Interface mutations in an antibody Fv modelled against a putative Algoriphagus nucleotidyltransferase

A helical phenylalanine, accompanied by leucines and bordered by acidic side chains, marked the site studied on this target, a putative nucleotidyltransferase from Algoriphagus. All structures and binding changes came from computational evaluation of predicted interfaces, and none was measured.

Target sequence: MIRFGLTDKVIKSLNRVFQLHPNVERVIIYGSRAKGNFLPNSDIDLVIQGENVNFSELLEIENELDELLLPYQIDLSLFHFLSSSKDLLGHIERVGKTFFKKNSLKIEA

Starting Fv: VH: QVQLQESGPGLVKPSQTLSLTCTVSAYSITSGYYWNWIRQHPGKGLEWIGYIGASGSTNYNPSLKSRVTISRDTSKNQFSLKLSSVTAADTAVYYCARGIRRHPFDSWGQGTTLTVSS VL: DIQMTQSPSSLSASVGDRVTITCRASQNIKNKLAWYQQKPGKVPKPLIYSASSLLSGVPSRFSGSGSGTDFTLTISSLQPEDVATYFCHQSRSYPRTFGAGTKLELK

Co-folded model of the target and the binder:
């Protein structure tokens, strides 16, 4: 199955990294892959929602994503740090889609 | 907290090979990040030289690529710069720094001055 | 390579002044622009990442704005400890490239 121009294997690999970081509440995909007008080599544009994720943890997550050695460039930002980027915030609100949500699977069971 | 420390000669003669080593503390260079060399010419801005990644992969500034080798000794947690065929134009303060893609370099060594002079 | 054109090259201002430094990229770099402060005899210190996000411990008088090709660092009320050289840095693509710097001095 392919979502956002990415295989299920790729999506699962990225989400395993987010799962290891309890402060990450949600990850939103935006940009061309969320709009559906991406190219094969388009960035994966992601924003993290989680008020307790600081810059140091952002760097750790980015490093762990880089270690996956995927053939994609991943653009990762913190949602609560985007206050002066009004156009980007508007875009995320219009076209952003949930890519990862802090899992309540243990709760669902 | 990660710490980086440059070491090497302060003076190199023209046409020789510059060799610098960065010793990294409190983080393993094979565990993550990109390990960079950056230089700052007298009275000028900064120039990125290249990196070696946690996987051992390298990437070099095209302007220097023919003269640059970055390598590592993982048993000593060190990475090194060799720059061949140096000239006076290579006189600079050389920094090692930790980074990842798309972000500033978050940890820097204190820098070491290298002078190319006869 | 992405050229980073920084202006002014030097600037003198008084304590309390609003200071503005600009940086222009030769290509679209989205928001992948950082600002560094380098005090005399010290290593560069990052202040701002992603064009506008302040790093921890950076005074709120510093702010960044811009996207695409045109970026601005602002100090809302200059303090004596802000005397330094400021650099912009693009991290959109390799080679990483820097502006030539702005030397900020007190009048």
């Amino acid at each position: 199955m392919i979502r956002f121009g990415l295989t299920d294997k790729v999506i699962k690999s990225l989400n395993r990294v987010f799962q290891l970081h309890p402060n990450v509440e949600r990850v939103i995909i935006y940009g061309s892959r969320a709009k559906g007008n991406f190219l094969p080599n388009s960035d994966i544009d992601l924003v993290i929602q989680g008020e307790n994720v600081n810059f140091s943890e952002l760097l750790e997550i980015e490093n762990e994503l880089d270690e996956l050695l995927l053939p994609y460039q991943i653009d990762l930002s913190l949602f609560h740090f985007l206050s002066s980027s009004k156009d980007l915030l508007g875009h995320i609100e219009r076209v952003g889609k949930t890519f990862f949500k802090k899992n309540s699977l243990k709760i669902e069971a | 907290q990660v710490q980086l420390q440059e070491s090497g000669p302060g003076l190199v003669k023209p046409s020789q090979t510059l060799s610098l080593t960065c010793t990294v503390s409190a983080y393993s260079i094979t565990s993550g990040y990109y390990w960079n060399w950056i230089r700052q010419h007298p009275g000028k801005g900064l120039e990125w030289i290249g990196y070696i990644g946690a996987s051992g992969s390298t990437n070099y500034n095209p302007s220097l690529k023919s003269r640059v080798t970055i390598s590592r000794d993982t048993s000593k947690n060190q990475f090194s710069l060799k720059l061949s065929s140096v000239t006076a134009a290579d006189t600079a303060v050389y920094y090692c720094a930790r980074g990842i893609r798309r972000h500033p370099f978050d940890s820097w060594g204190q820098g070491t001055t290298l002078t190319v002079s006869s | 390579d992405i050229q980073m054109t920084q202006s002014p090259s030097s600037l003198s201002a008084s304590v309390g002044d609003r200071v503005t430094i600009t940086c222009r990229a030769s290509q679209n770099i989205k928001n992948k622009l950082a600002w560094y402060q380098q005090k005399p005899g010290k290593v560069p210190k990052p202040l701002i990442y992603s064009a506008s996000s302040l790093l921890s411990g950076v005074p709120s008088r510093f702010s960044g704005s811009g996207s695409g090709t045109d970026f601005t660092l602002t100090i809302s009320s200059l303090q004596p400890e802000d005397v330094a050289t400021y650099f912009c840095h693009q991290s959109r693509s390799y080679p990483r490239t820097f502006g030539a710097g702005t030397k900020l001095e007190l009048k």

Numbering is sequential along each chain. Binder residues carry HC (heavy chain) or LC (light chain), and unlabelled residues belong to the target. In the starting model, HC CDR3 and the region around LC CDR2 covered Phe55, Leu58, Leu59 and Phe81, while basic binder residues paired with Asp43, Asp45, Asp66 and Asp75. Each variant was built on the best design so far, termed the reference, and compared with it.

HC R101M/P104L altered two CDR3 residues: HC Arg101, which formed a salt bridge with Asp66, and HC Pro104, which lay against Phe55. On this prediction, the pair would weaken binding. No reliable bound arrangement emerged. Lost charge pairing or a loop loosened by the removal of proline could have been responsible.

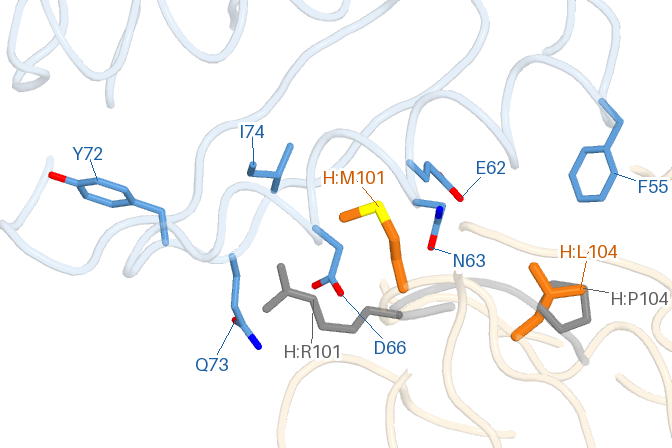
HC R101M/P104L near target Phe55, Glu62 and Asp66, with old side chains in gray, new ones in orange and target residues in blue. Throughout, dashed lines are the polar contacts of just the one model drawn; a bond that most other predictions lack is treated as absent in the text.

HC Y34G was combined with LC S53H. HC Tyr34, in CDR1, only grazed Asp66, while LC Ser53, in CDR2, packed against Phe81 and hydrogen-bonded to its backbone. With these mutations applied, predicted binding was essentially unchanged, and the reference was kept. LC His53 preserved both interactions and also reached Leu82, whereas HC Gly34 made no stable contact. The tyrosine apparently contributed little in this background, unless the histidine offset its loss.

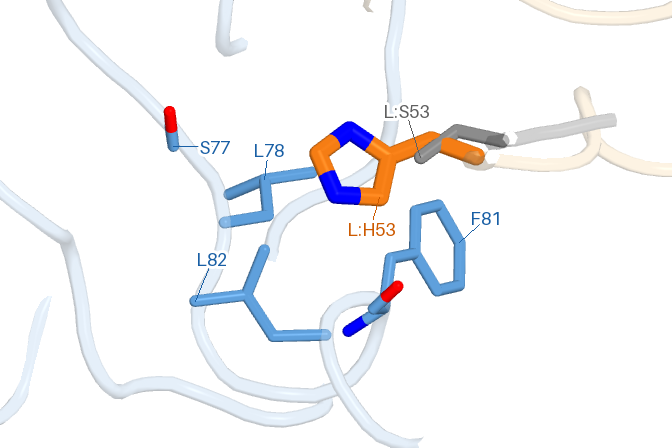
LC S53H beside target Phe81 and Leu82.

HC S31T/R101P changed HC Ser31, a CDR1 residue lightly touching Asn63 and Glu67, and HC Arg101, the partner of Asp66. This variant outperformed the reference in predicted binding and replaced it. HC Pro101 packed against Asp66 and HC Tyr34 gained a hydrogen bond to that aspartate, although HC Arg102 stopped packing on Gln73. HC Thr31 merely brushed Glu67. The salt bridge was thus dispensable here, perhaps because proline stiffened the loop while the tyrosine supplied a polar partner, but neither mutation was tested alone.

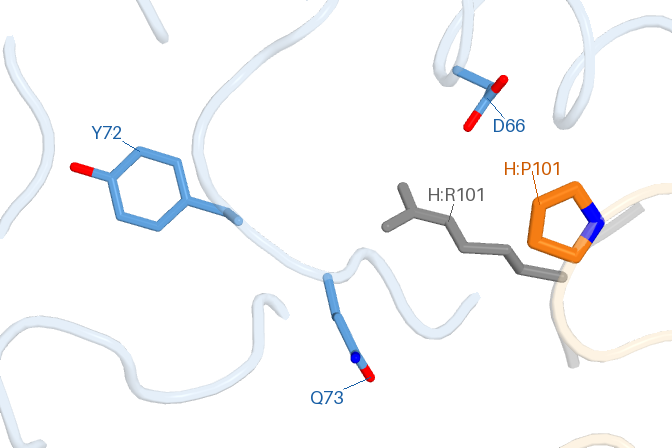
HC R101P beside target Asp66, Tyr72 and Gln73.

LC Y49L/R92Q replaced framework LC Tyr49, which rested on Phe55, Leu58 and Phe81, and LC Arg92 of CDR3, which formed a salt bridge with Asp43. Under these mutations, computed affinity fell. The complex could not be modelled with confidence. Leucine lacks a flat ring to set against the phenylalanines and glutamine lacks a charge for the aspartate, so either loss may have mattered.

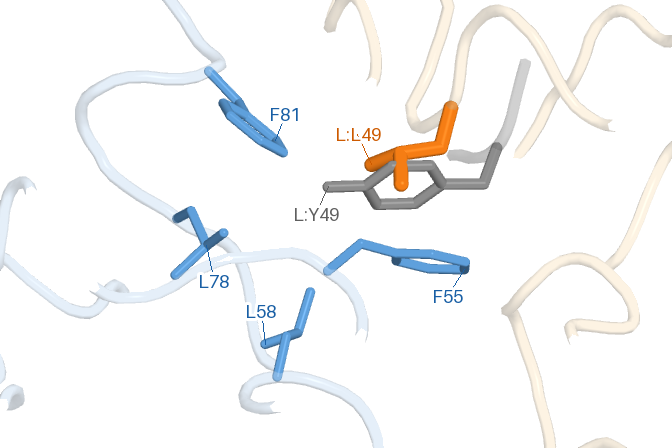
LC Y49L among target Phe55, Leu58 and Phe81.

HC H103Q was paired with LC Y49H. HC His103, in CDR3, packed against Leu59 and Glu62 and hydrogen-bonded to the latter, while LC Tyr49 covered Phe55, Leu58 and Phe81. By the model's reckoning, the variant bound about as well as the reference, which was retained. HC Gln103 reproduced the histidine's contacts, and LC His49 kept both phenylalanines but lost Leu58. A hydrogen-bonding group of similar reach at the first position and a smaller aromatic ring at the second seemed sufficient.

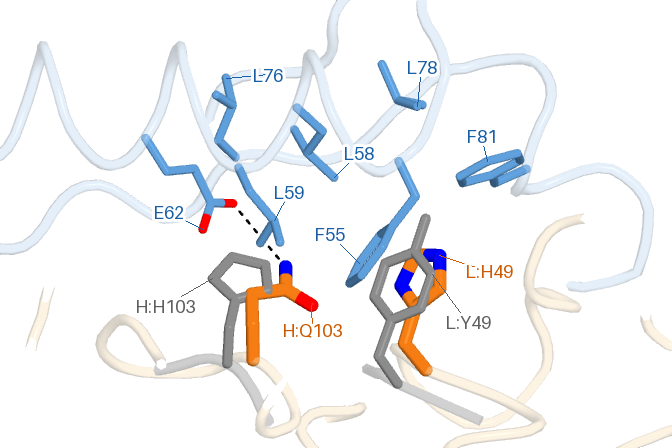
HC H103Q and LC Y49H near target Phe55, Leu59, Glu62 and Phe81.

HC G32Y/Y34D fell within CDR1, where HC Gly32 sat at the edge of Asn63 and Glu67, and HC Tyr34 now both packed against and hydrogen-bonded to Asp66. The prediction was for much weaker binding, with no dependable placement of the Fv. An aspartate facing Asp66 would probably be repelled, and a bulky ring in place of glycine could crowd the helix.

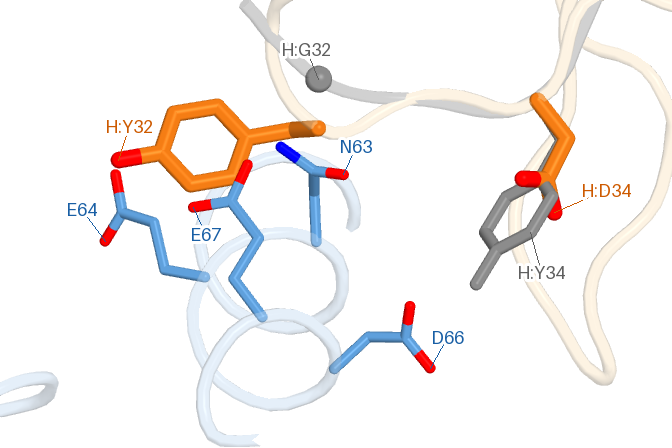
HC G32Y/Y34D laid onto the earlier design's pose, near target Asn63, Asp66 and Glu67.

HC Y34R with LC K30H removed the same tyrosine from Asp66 and replaced LC Lys30, a CDR1 residue forming salt bridges with Asp43 and Asp75. With both applied, the interaction was expected to weaken. The binding geometry was left uncertain. Histidine is mostly neutral and probably served the aspartates poorly, and any attraction between HC Arg34 and Asp66 was not enough to rescue the pair.

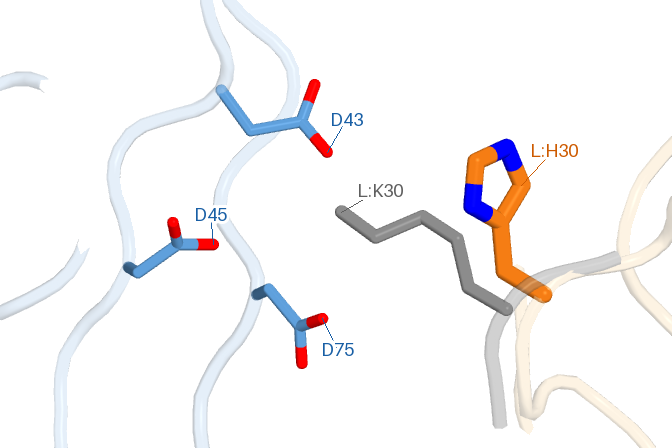
LC K30H facing target Asp43, Asp45 and Asp75.

HC P104V was joined by LC L54V. HC Pro104 lay against Phe55, and LC Leu54, in CDR2, had only marginal contact with Phe81. In predicted binding, this variant fell far short of the reference and gave no trustworthy pose. Valine is also small and nonpolar, which suggested that the proline's ring shape or backbone restraint mattered, although an effect of the LC mutation could not be excluded.

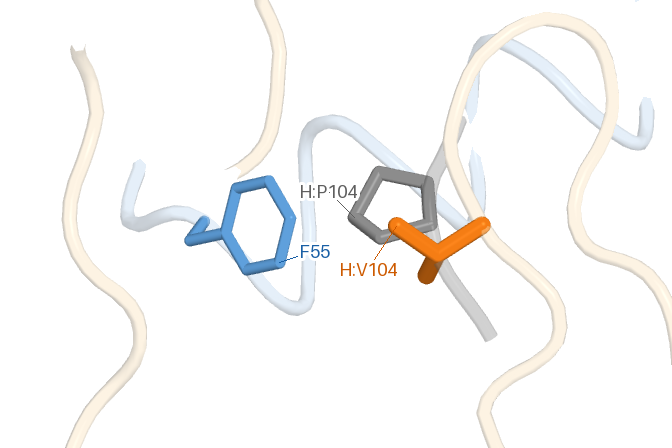
HC P104V beside target Phe55.

HC I100L/H103N made two modest CDR3 substitutions. HC Ile100 packed against Leu59, Glu62 and Asn63, and HC His103 contacted Leu59 and hydrogen-bonded to Glu62. Under this pair, modelled affinity dropped sharply, and the new contacts could not be assigned. Asparagine is shorter than the tolerated glutamine and may have failed to reach Glu62, while leucine's different branching may have fitted the helix poorly.

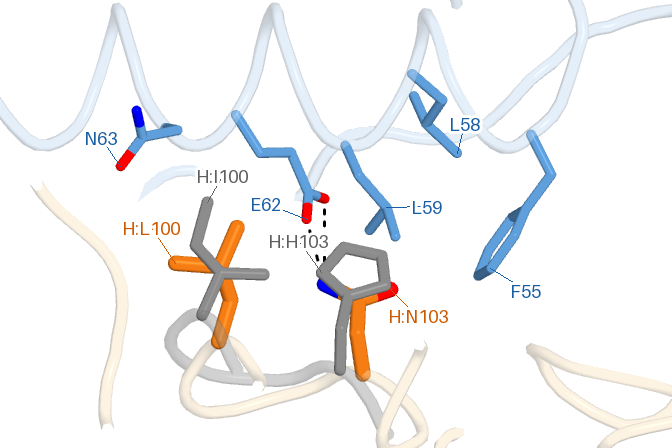
HC I100L/H103N near target Leu59, Glu62 and Asn63.

HC Y27N/D106Q changed HC Tyr27, a CDR1 residue just touching Asn63, and HC Asp106, which lay against Leu59 at the base of CDR3. The model rated this a far weaker binder than the reference and did not settle on a pose. The sparse original contacts did not explain so large an effect; both residues may have helped to shape their loops.

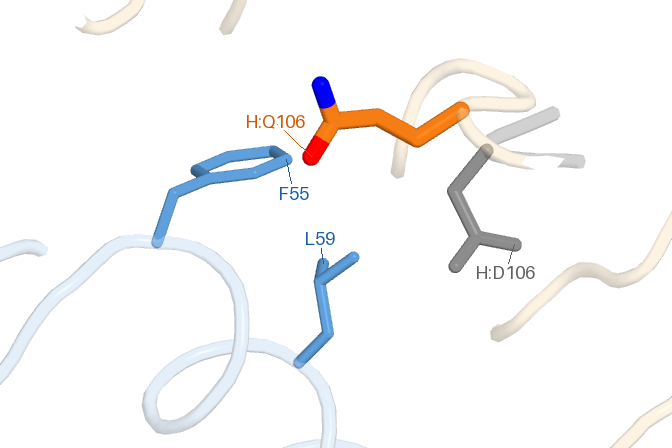
HC D106Q near target Phe55 and Leu59.

HC Y27H/P104K again altered the tyrosine bordering Asn63, together with the proline on Phe55. On this prediction, binding would be greatly weakened. No credible complex was obtained. A flexible, charged lysine seemed ill suited to a nonpolar patch, and the result agreed with those for leucine and valine there, though each came with another mutation.

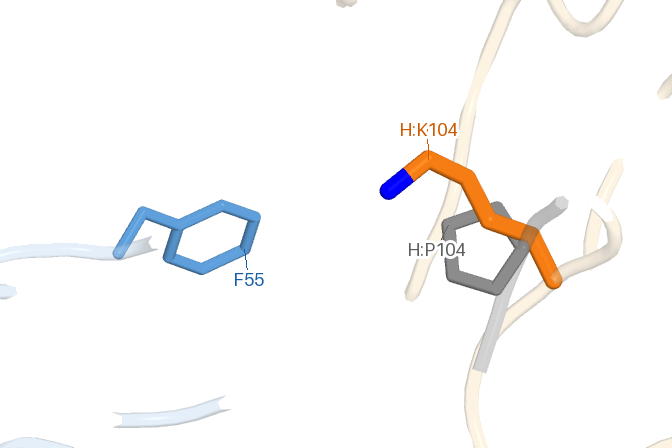
HC P104K beside target Phe55.

HC H103F and LC K30G replaced the histidine hydrogen-bonded to Glu62 and the lysine paired with Asp43 and Asp75. With these applied, predicted binding weakened severely, and the position of the Fv became unclear. Phenylalanine cannot donate the hydrogen bond and glycine offers no charge, so polar anchors were probably lost from both chains.

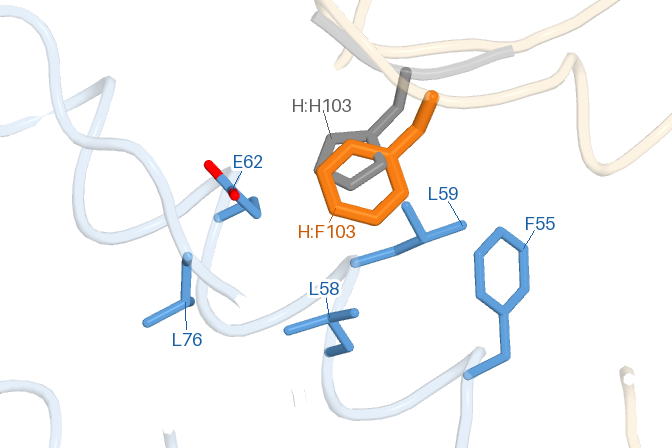
HC H103F among target Phe55, Leu58, Leu59 and Glu62.

HC T31S/I100L restored the original serine in place of HC Thr31, which skimmed Glu67, and replaced the isoleucine lying on Leu59, Glu62 and Asn63. The variant underperformed the reference in computed binding and yielded no secure model. Leucine at HC position 100 had again accompanied a decline, hinting at a poor steric fit, but the reversion may have contributed.

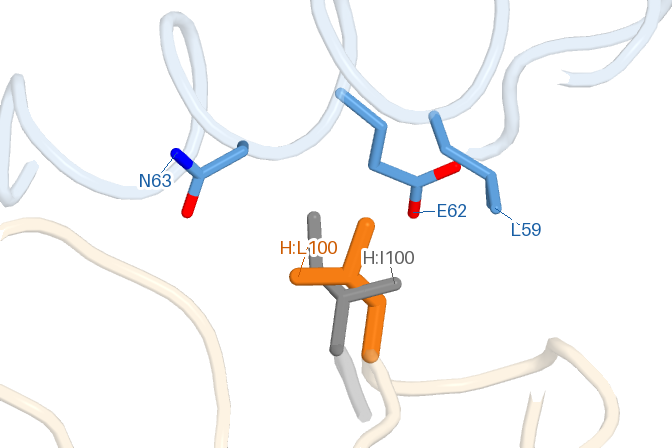
HC I100L against target Leu59, Glu62 and Asn63.

HC Y34L with LC R92I placed aliphatic side chains where HC Tyr34 had hydrogen-bonded to Asp66 and LC Arg92 had paired with Asp43. Under these mutations, predicted affinity fell steeply. The interface could not be defined reliably. Neither replacement can hydrogen-bond through its side chain, which probably left both carboxylates less well satisfied.

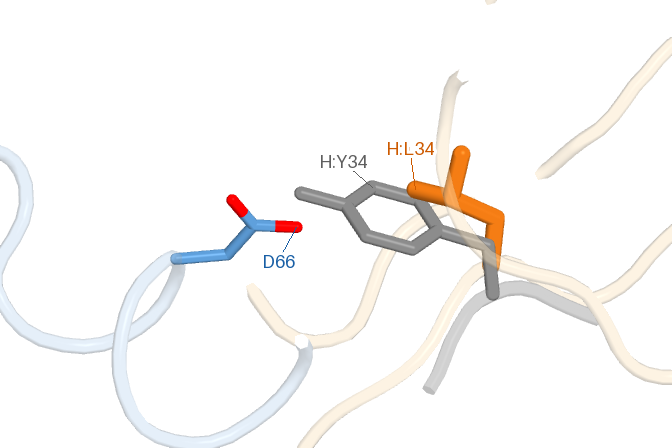
HC Y34L beside target Asp66.

HC T31S/G32N changed adjacent CDR1 residues with only glancing contacts, HC Thr31 with Glu67 and HC Gly32 with Asn63 and Glu67. By the model's reckoning, this was a much weaker binder than the reference, and its pose was unresolved. Such light contacts did not account for the loss. As with the earlier tyrosine, a side chain at HC position 32 may have lacked room or disturbed the loop.

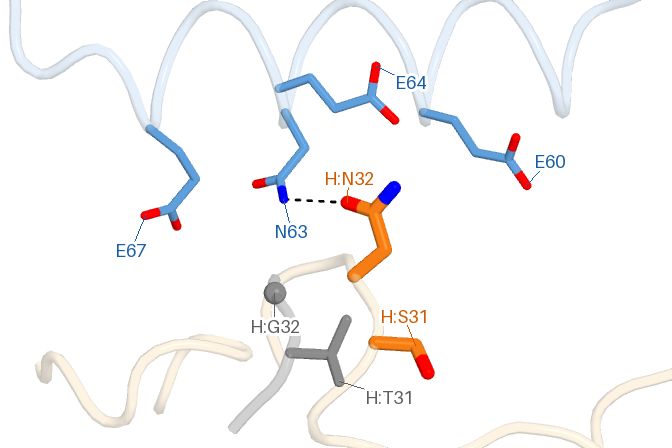
HC T31S/G32N near target Glu60, Asn63 and Glu67.

LC K30R/Y49F exchanged the lysine paired with Asp43 and Asp75 and the tyrosine covering Phe55, Leu58 and Phe81. The prediction was for stronger binding, and the variant became the reference. LC Arg30 kept both salt bridges and added Asp45, LC Phe49 preserved the packing, and LC Ser52 gained a hydrogen bond to Ser85. Arginine's broad guanidinium group plausibly suited the clustered carboxylates, and the tyrosine hydroxyl appeared unnecessary, but the two effects were not separated.

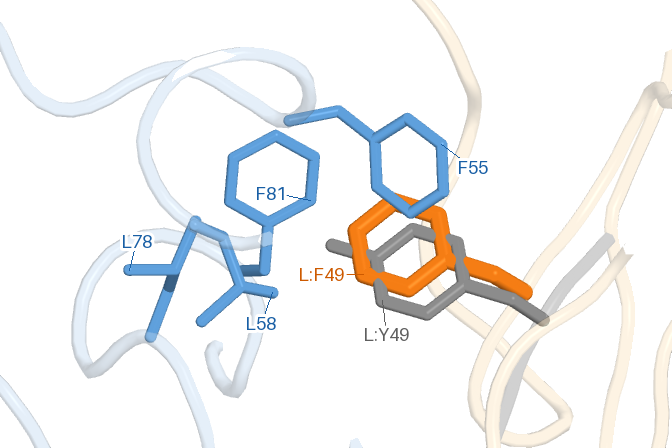
LC Y49F among target Phe55, Leu58 and Phe81.

HC I100G was combined with LC N31Y. HC Ile100 by then packed against Glu62 and Asn63, and LC Asn31, in CDR1, scarcely reached Ser77. With these applied, binding was expected to strengthen, and this variant became the reference. HC Gly100 only brushed Leu59 and Glu62, and LC Tyr31 made no persistent contact. Elsewhere, HC Tyr27 gained a hydrogen bond to Glu60, while HC Tyr33 packed against Glu60 and hydrogen-bonded to the Ser56 backbone. Packing was lost between HC Tyr33 and Asn63, HC Tyr34 and Asp66, and HC His103 and Glu62. Removing the isoleucine may have let the heavy chain reseat on the helix, although the LC mutation could also have played a part.

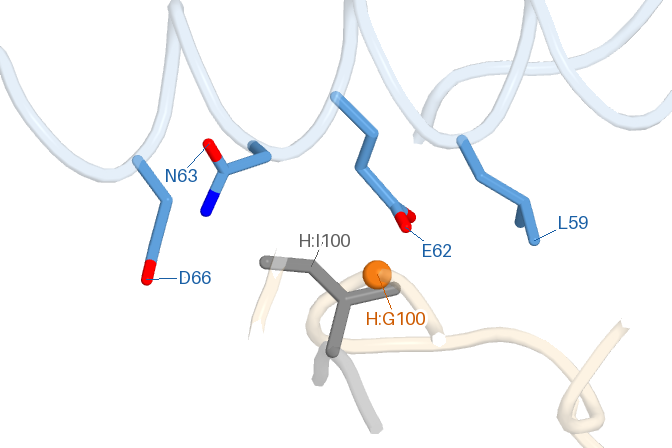
HC I100G near target Leu59, Glu62, Asn63 and Asp66.

The best design overall carried HC S31T/I100G/R101P and LC K30R/N31Y/Y49F. It was predicted to bind far better than the starting Fv, and its interface was modelled with confidence.

Final Fv: VH: QVQLQESGPGLVKPSQTLSLTCTVSAYSITTGYYWNWIRQHPGKGLEWIGYIGASGSTNYNPSLKSRVTISRDTSKNQFSLKLSSVTAADTAVYYCARGGPRHPFDSWGQGTTLTVSS VL: DIQMTQSPSSLSASVGDRVTITCRASQNIRYKLAWYQQKPGKVPKPLIFSASSLLSGVPSRFSGSGSGTDFTLTISSLQPEDVATYFCHQSRSYPRTFGAGTKLELK

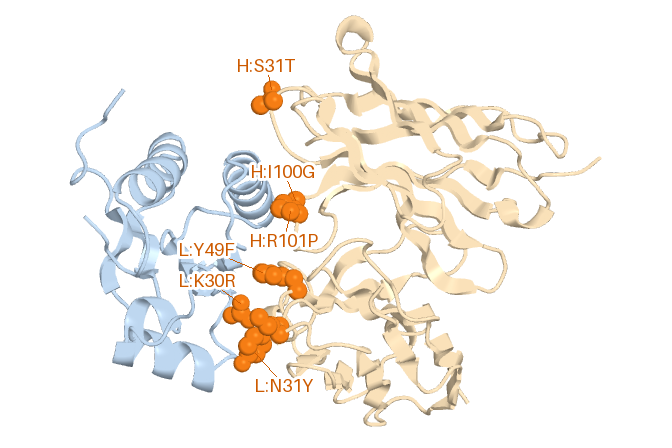
The whole final complex, with the target in pale blue, the binder in pale orange and side chains that differ from the start as orange spheres.

Taken together, the predictions favored rings over the target's nonpolar patch, with proline at HC position 104 against Phe55 and an aromatic residue, phenylalanine in the best design, at LC position 49 against Phe55 and Phe81. The acidic cluster of Asp43, Asp45 and Asp75 was best served by positive charge, supplied by LC Arg30, LC Lys32 and LC Arg92. Along the helix, the models favored hydrogen-bond donors: histidine or glutamine at HC position 103 for Glu62, HC Tyr34 for Asp66 and Glu67, and HC Tyr27 for Glu60. They also favored compact residues nearby, namely HC Gly32, HC Gly100 and HC Pro101, and retention of HC Asp106, which lay against Phe55 and Leu59 and hydrogen-bonded to Ser56.

The predictions argued against replacing HC Pro104, adding a side chain at HC position 32, or using leucine at HC position 100 or LC position 49. They likewise disfavored asparagine or phenylalanine at HC position 103, an acidic or aliphatic residue facing Asp66 from HC position 34, and loss of positive charge at LC positions 30 and 92. Because every variant carried paired mutations, these preferences remained inferences about the individual positions.